User: What surface of the target does this minibinder cover? The target is a DUF3304 domain-containing protein from Xanthomonas massiliensis.

Target sequence: MVDDPDLLVKHGVTITTFNYTDHAINDVVVNGVWTGRVHVYSEGGGAGGLLVPRDRNKQYRVKVEWEVGSHYDLKTNRYQRDKPQLVHHEAIIPIKFPYPKSIHFLAVHFYPDGHVEAEFTDDFAERRVPAPEDFDLGAGSRE

Starting binder: EELEVEEDYPFLYEDYMNIAKGLQRVGGFPEEEAERLARAKIKRIIDSYPSEEELERRGDQGDVIQKVDVVLKKLPSFESQEEIIEYLAQ

The two are predicted to dock like this:
């Protein structure tokens, strides 16, 4: 670990992901940092090591790559059984500006219309879009 | 016998690839070894459930694939090779 006094934080920032869509989102990579799969209507991520820019007054962008995977059917509450058609996507998106005073996370939000938003946060970002009421993949967690 | 995920359980392919890539990118395993370990983990989970015939006899018509997917959805993010090794041993 290199202690660089010019870095905004001494360690990398942790990536969190939010999937608000009805397709699994696989193979998420943010500026080369792999953070993996996030299930439909769910949260994911956890990968650390994303380097944060030094100048807090600049509008920065991140490259986000992902793979749209299996469709989830709320009527049956399960993913499709057939082999999915996997589709690669990428975008270079701005990180929401201005940035918070303290930064520990980069939250990446995937929306149903296909657009992606990114924001730095101090604590774990809150979910912006609630899961559908009838979503229940984890049957043992009924409420 | 080795599980052929893409042929036998095509929906689990995405979970298989996620495990295999996590082993590579976080665990540092070579591609061939990561894929072998990912197949073994999925097979172990599938083998822990009763057969579809037995589930029908019990009146539990849950889909084995969905049950495995639920288990895989609850995985914590891996932060170290040690966590991956512990997960694989379960």
């Amino acid at each position: 670990m290199v202690d660089d006094p010019d870095l905004l934080v001494k360690h990398g920032v942790t990536i969190t992901t939010f999937n608000y869509t009805d397709h699994a989102i696989n193979d998420v990579v943010v500026n080369g940092v792999w953070t993996g799969r996030v299930h439909v209507y769910s949260e994911g991520g956890g990968a650390g090591g994303l380097l944060v820019p030094r100048d807090r007054n600049k509008q920065y962008r991140v490259k986000v790559e992902w793979e749209v995977g299996s469709h989830y059917d709320l009527k049956t509450n399960r993913y499709q059984r057939d082999k999915p058609q996997l589709v690669h996507h990428e975008a270079i998106i701005p990180i929401k500006f201005p940035y918070p005073k303290s930064i520990h996370f980069l939250a990446v939000h995937f929306y149903p219309d296909g657009h992606v938003e990114a924001e730095f946060t101090d604590d774990f970002a809150e979910r912006r879009v609630p899961a559908p009421e009838d979503f229940d993949l984890g049957a043992g967690s009924r409420e | 016998e080795e599980l052929e995920v893409e042929e036998d359980y095509p929906f689990l392919y995405e979970d298989y690839m996620n495990i295999a890539k996590g082993l590579q990118r976080v665990g540092g395993f070579p591609e061939e070894e990561a894929e072998r370990l990912a197949r073994a983990k999925i097979k172990r989970i599938i083998d822990s459930y009763p057969s579809e015939e037995e589930l029908e006899r019990r009146g539990d018509q849950g889909d084995v694939i969905q049950k495995v997917d639920v288990v895989l959805k609850k995985l914590p993010s891996f932060e170290s090779q040690e966590e991956i090794i512990e997960y694989l041993a379960q």

Expert: It covers strands bearing the target's Asn26, Trp34 and Ser70, and loops bearing Asp27, Arg37, His39, Arg78, Arg81 and Leu86. The binder meets them mainly with helices 1 and 4. All structures and binding effects here are model predictions, so experiments might show something different.

User: What happens with K21A in helix 1 and D69N in helix 4?

Expert: The pair is predicted to impair binding severely. Binder Lys21 forms a salt bridge with target Asp27 and lies against Trp34, while binder Asp69 only grazes target Tyr79. The variant has no reliable pose. Losing the salt bridge may matter, but the two effects cannot be separated. The starting design remains the current lead.

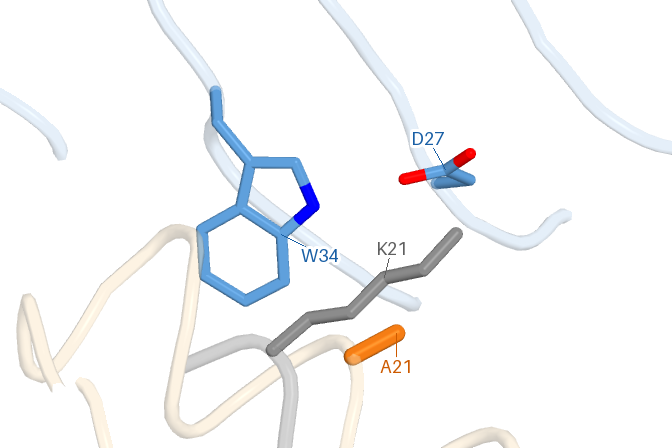
K21A on the earlier pose near target Asp27 and Trp34, with the old side chain gray, the new one orange and target residues blue. Only one of the repeated predictions is pictured each time, with dashes for its possible hydrogen bonds; the text counts only contacts that most of the models share.

User: And K73R, in helix 4?

Expert: It is predicted to improve binding, and joins the current lead. Lysine rests against target His39 and Leu137. Arginine keeps both, reaches Tyr79 and hydrogen-bonds to the Leu137 backbone. Its broad guanidinium group probably offers more packing surface and better-placed donors.

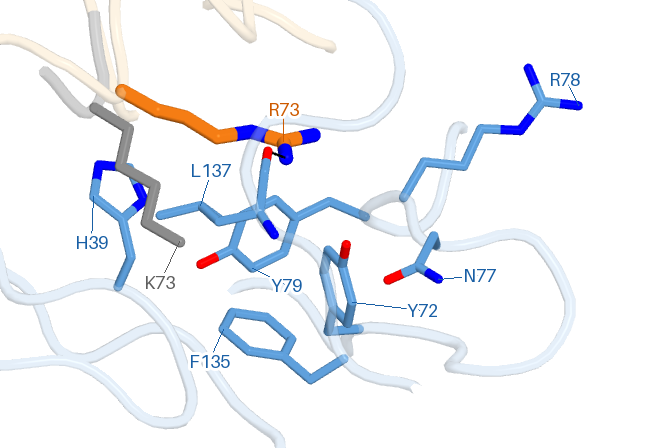
K73R with target residues including His39, Tyr79 and Leu137.

User: What about Q61L in helix 3, together with R73E?

Expert: This variant scores above the current lead, and both mutations are kept. Binder Gln61 has no lasting target contact, whereas leucine settles against target Arg78 and Ser141. Glu73 gives up the arginine's contacts. The pose shifts, bringing binder Ile65 against target His39 and Tyr79. The leucine's packing may help, as may a more negative charge facing an arginine-rich surface, but neither is isolated.

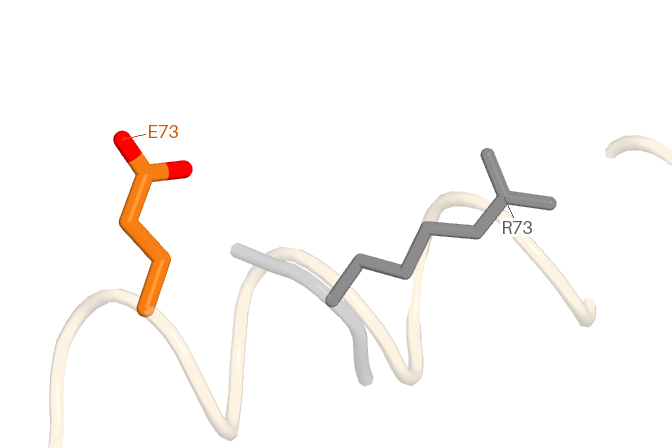
R73E, with the old binder laid onto the new pose.

User: How does E14T fare in helix 1?

Expert: It is predicted to be very damaging. Binder Glu14 hydrogen-bonds to target Asn26 and to the side chain and backbone of Ser70, pairs with Arg37, and fits against Gly69, Pro84 and Leu86. With threonine, no dependable pose emerges. A short, neutral side chain presumably cannot span this polar network, so glutamate stays.

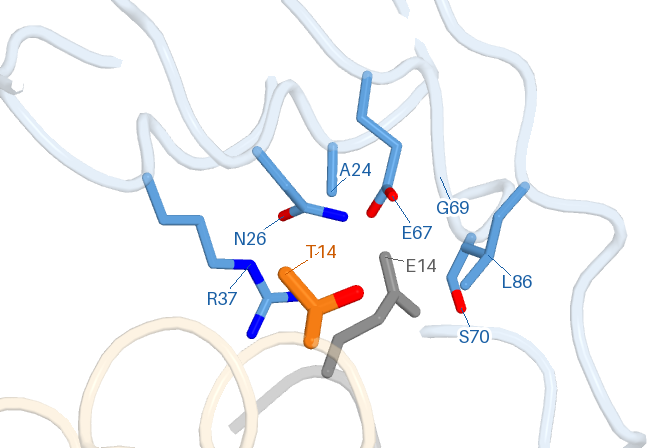
E14T on the earlier pose, with target residues including Asn26, Arg37, Ser70 and Leu86.

User: And V26A, further along that helix?

Expert: It is expected to enhance affinity, and is carried forward. Both valine and alanine touch target Trp34, but the pose adjusts. Binder Met17 now meets target Leu86, and binder Asn18 hydrogen-bonds to target Asn26, although some other contacts lapse. The smaller side chain may let the helix seat more comfortably beside the tryptophan ring.

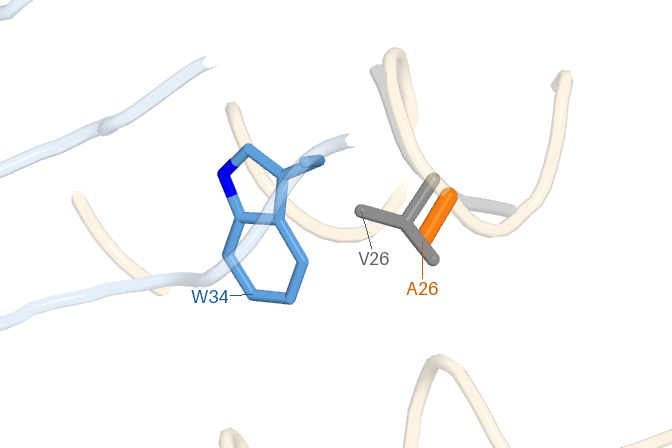
V26A beside target Trp34, with the old binder laid onto the new pose.

User: What do G59K in helix 3 and Q66E in helix 4 do?

Expert: Together they are expected to reduce affinity sharply, and are dropped. Neither position holds a steady contact with the target before or after, yet the binder adopts a different pose. Direct contacts do not explain the loss.

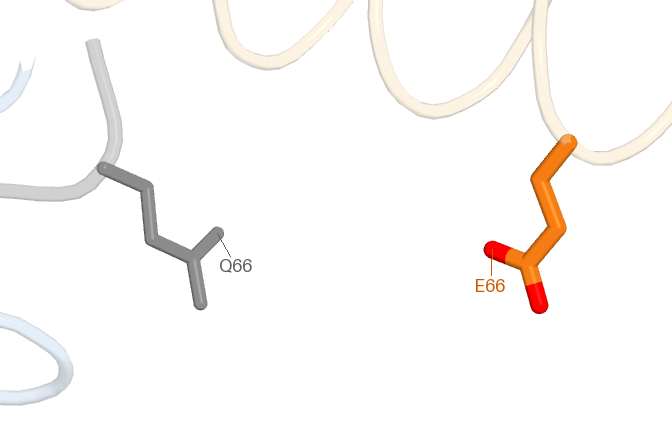
Q66E, with the old binder laid onto the new pose.

User: What about G59K alone?

Expert: It also scores far below the current lead. Again the pose changes, with neither glycine nor lysine engaging the target. This mutation could therefore account for the previous round by itself. Glycine may allow a local backbone shape that lysine disfavors, or the added positive charge may suit this surface poorly.

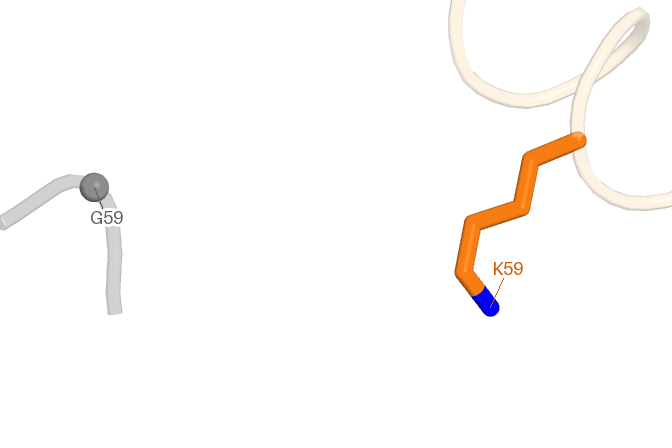
G59K, with the old binder laid onto the new pose.

User: How does I65W in helix 4 turn out?

Expert: It is predicted to be highly harmful. Binder Ile65 lightly brushes target Arg37, His39 and Tyr79, while tryptophan makes no lasting contact. The pose shifts and new salt bridges form, but binder Asp69 loses its hydrogen bond to target His39, and binder Leu72 leaves target Trp34. The large ring probably does not fit here, and isoleucine is retained.

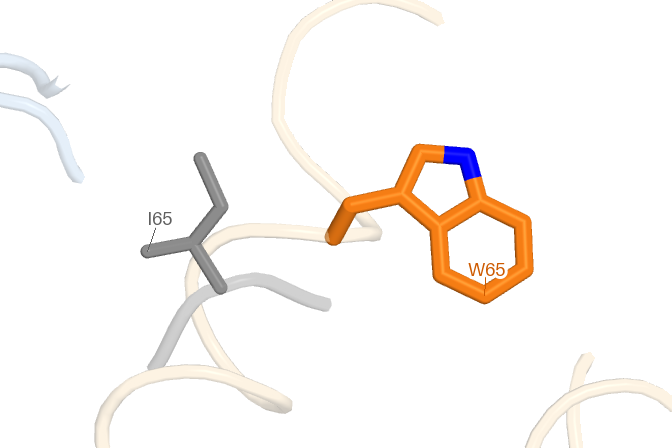
I65W, with the old binder laid onto the new pose.

User: And A40Q, in helix 2?

Expert: It is predicted to impair binding greatly, so alanine stays. Neither residue engages the target, but binder Met17 loses target Leu86, and binder Asn18 and Leu72 lose their packing against target Arg37. The effect looks indirect: a larger, polar side chain may disturb how the binder's helices fit together.

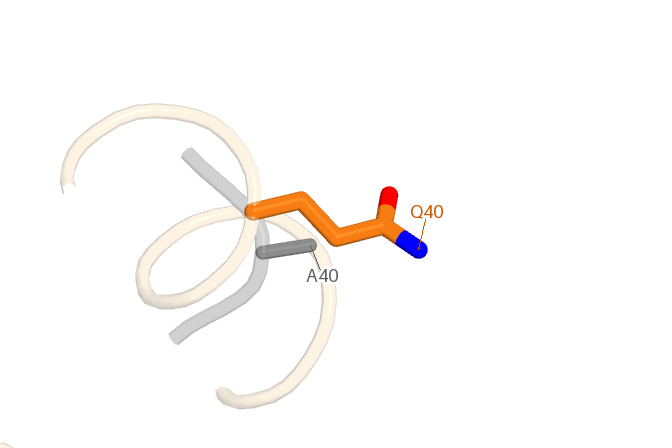
Close-up of A40Q in the binder.

User: What happens when M17R in helix 1 is combined with G59K?

Expert: The combination scores far below the current lead and is discarded. Binder Met17 makes a hydrophobic contact with target Leu86, which arginine does not replace. Position 59 still has no partner, and the pose is different. Since G59K alone is predicted to be very damaging, this round says little about M17R itself.

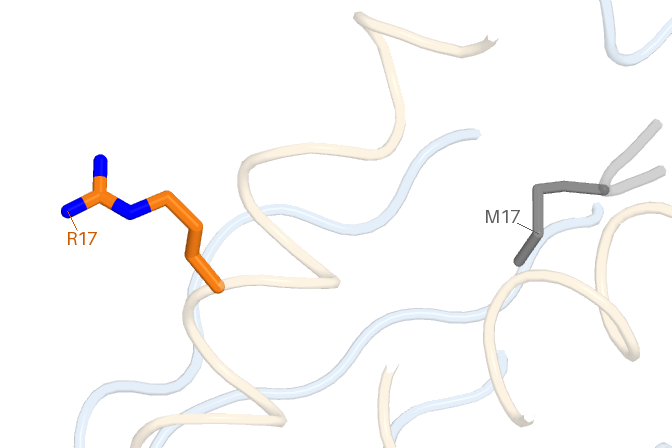
M17R, with the old binder laid onto the new pose.

User: What about E1M at the binder's N-terminus, with Q66E?

Expert: This pair is predicted to be advantageous, and both enter the current lead. Position 1 has no steady target contact as either residue. Glu66, unlike glutamine, hydrogen-bonds to target Ser141, and binder Ile65 regains its packing against target Tyr79. A carboxylate is a good acceptor for a serine hydroxyl, making Q66E the likelier contributor, though it is not tested alone.

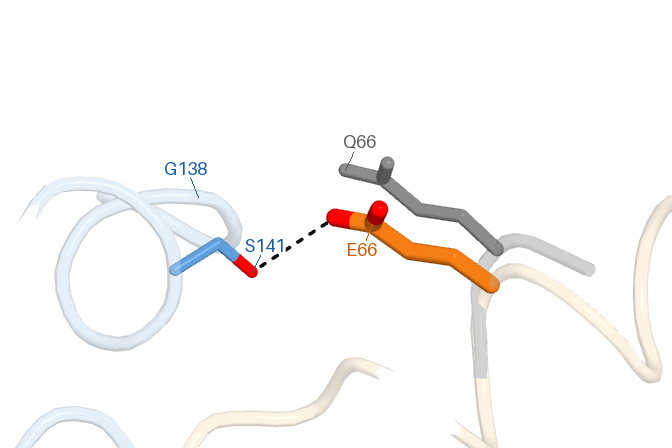
Q66E with target Gly138 and Ser141.

User: And Y13A in helix 1, with D60Q in helix 3?

Expert: They are expected to reduce affinity markedly, and neither is kept. Binder Tyr13 lies against target Pro84 and Leu86, and binder Asp60 has a backbone hydrogen bond with target Arg78. Neither replacement maintains these contacts, and the pose shifts. Removing an aromatic ring from a hydrophobic patch is plausibly costly, but the lost acid could matter too.

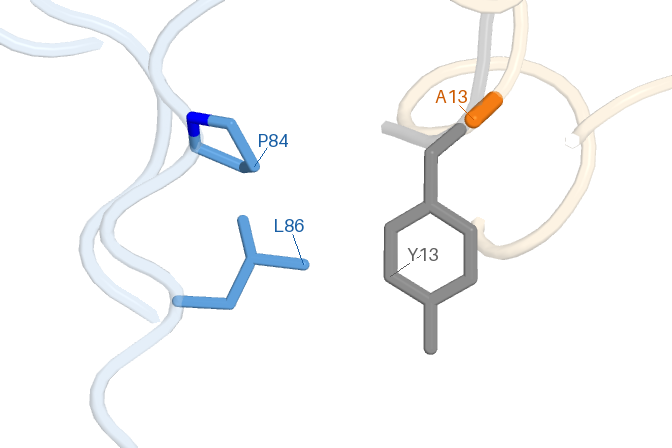
Y13A with target Pro84 and Leu86.

User: What does F11N do in helix 1?

Expert: It is predicted to be strongly damaging, so phenylalanine remains. Binder Phe11 only skims target Arg81, while asparagine sits against it and adds a backbone hydrogen bond. However, binder Tyr13 loses target Pro84, and binder Asp60 loses its bond to target Arg78. The ring may support the binder's own shape in a way that outweighs the local gain.

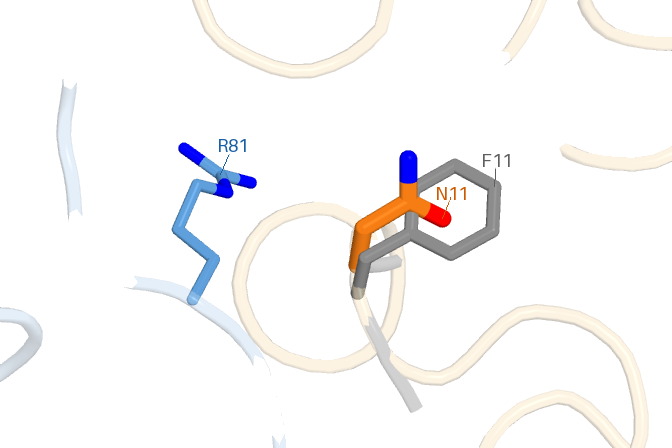
F11N with target Arg81.

User: And D15E, in the same helix?

Expert: It scores far below the current lead and is set aside. Both acids form salt bridges with target Arg37 and Arg81, and glutamate also presses against Arg37. Yet binder Tyr13 and Met17 lose target Leu86, and binder Asn18 loses its hydrogen bond to target Asn26. The extra methylene may nudge helix 1 out of place, suggesting that length matters as well as charge.

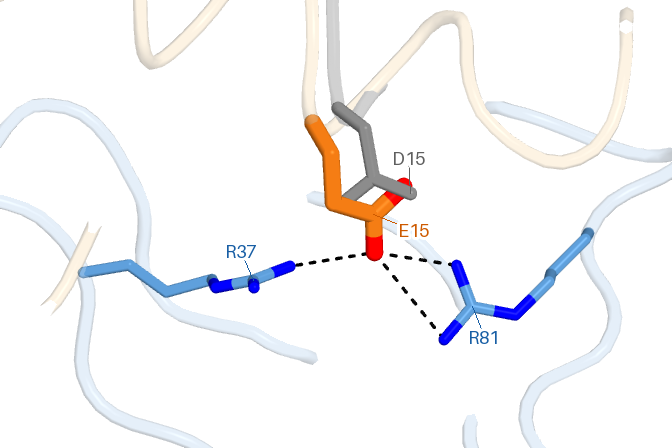
D15E with target Arg37 and Arg81.

User: How about F11E?

Expert: It is predicted to impair binding substantially and is not kept. Like phenylalanine, glutamate only grazes target Arg81, and no salt bridge forms there. The pose shifts, and binder Tyr13, Met17 and Asn18 lose contacts with target Pro84, Leu86 and Asn26, respectively. Both polar replacements thus fit the idea that Phe11 helps position helix 1.

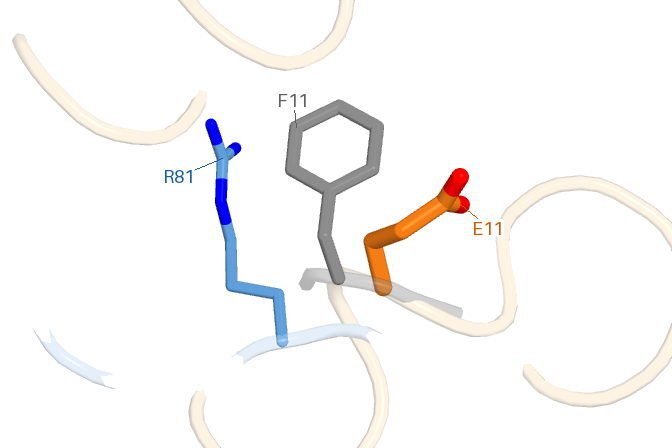
F11E with target Arg81.

User: What about L72I in helix 4?

Expert: It is predicted to be harmful, though less so than the other losses, and leucine stays. Binder Leu72 touches target Trp34 and Arg37, while isoleucine keeps only Trp34. Branching closer to the backbone probably leaves it less able to reach both.

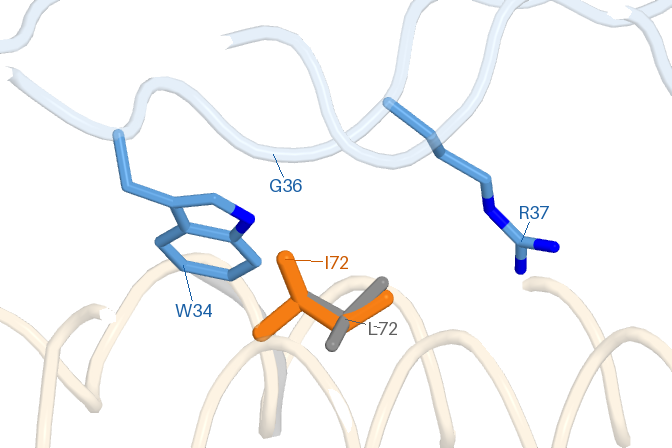
L72I with target Trp34, Gly36 and Arg37.

User: And D60E, in helix 3?

Expert: It is predicted to be tolerated, scoring about level with the current lead, which keeps aspartate. Both residues make the backbone hydrogen bond with target Arg78, which may explain why side-chain length matters little here.

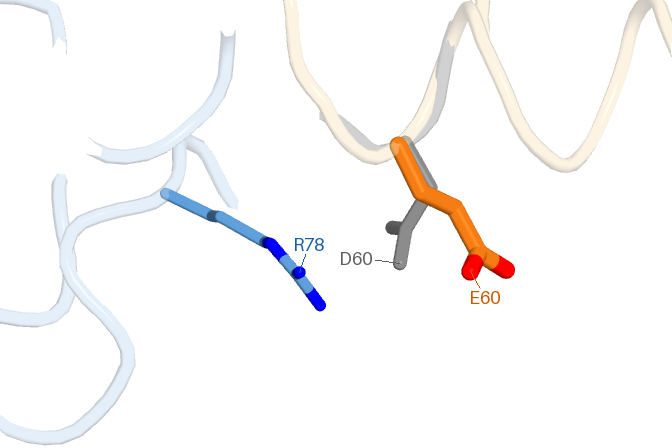
D60E with target Arg78.

User: Which design is best overall?

Expert: The lead from round 11, which carries E1M, V26A, Q61L, Q66E and K73E relative to the start. It is predicted to bind far better than the starting design, with a confidently modelled interface.

Final binder: MELEVEEDYPFLYEDYMNIAKGLQRAGGFPEEEAERLARAKIKRIIDSYPSEEELERRGDLGDVIEKVDVVLEKLPSFESQEEIIEYLAQ

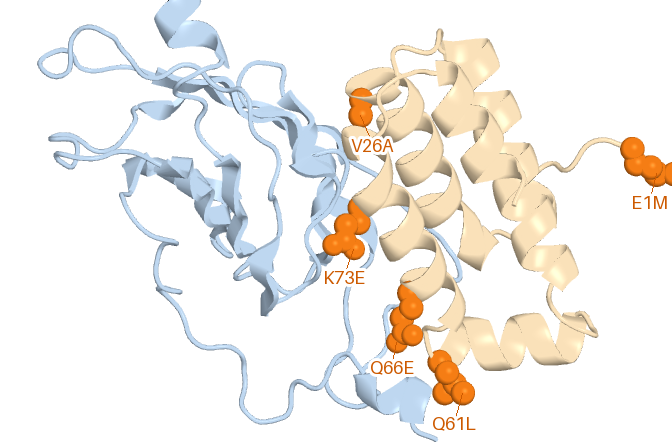
The whole final complex, with the target pale blue, the binder pale orange and side chains that differ from the start as orange spheres.

User: So what does this target want from a binder?

Expert: The predictions favor well-placed acids facing its arginines. Binder Glu14 links target Asn26, Ser70 and, in the final pose, Arg81. The shorter binder Asp15 bridges target Arg37 and Arg81. Binder Asp69 engages target Arg37 and His39, and binder Glu66 bonds to target Ser141, though neither is tested alone. Either acid serves at binder position 60.

Around these, the predictions favor hydrophobic side chains of fitting shape: binder Tyr13 and Met17 on target Leu86, a small residue at 26 and leucine at 72 against target Trp34, isoleucine at 65 beside target Tyr79, and leucine at 61 near target Ser141.

They disfavor threonine at binder position 14, a longer acid at 15, a bulky ring at 65 and isoleucine at 72. They also argue against polar replacements for binder Phe11, Ala40 and Gly59, which have little or no contact with the target but appear to keep the interface in position.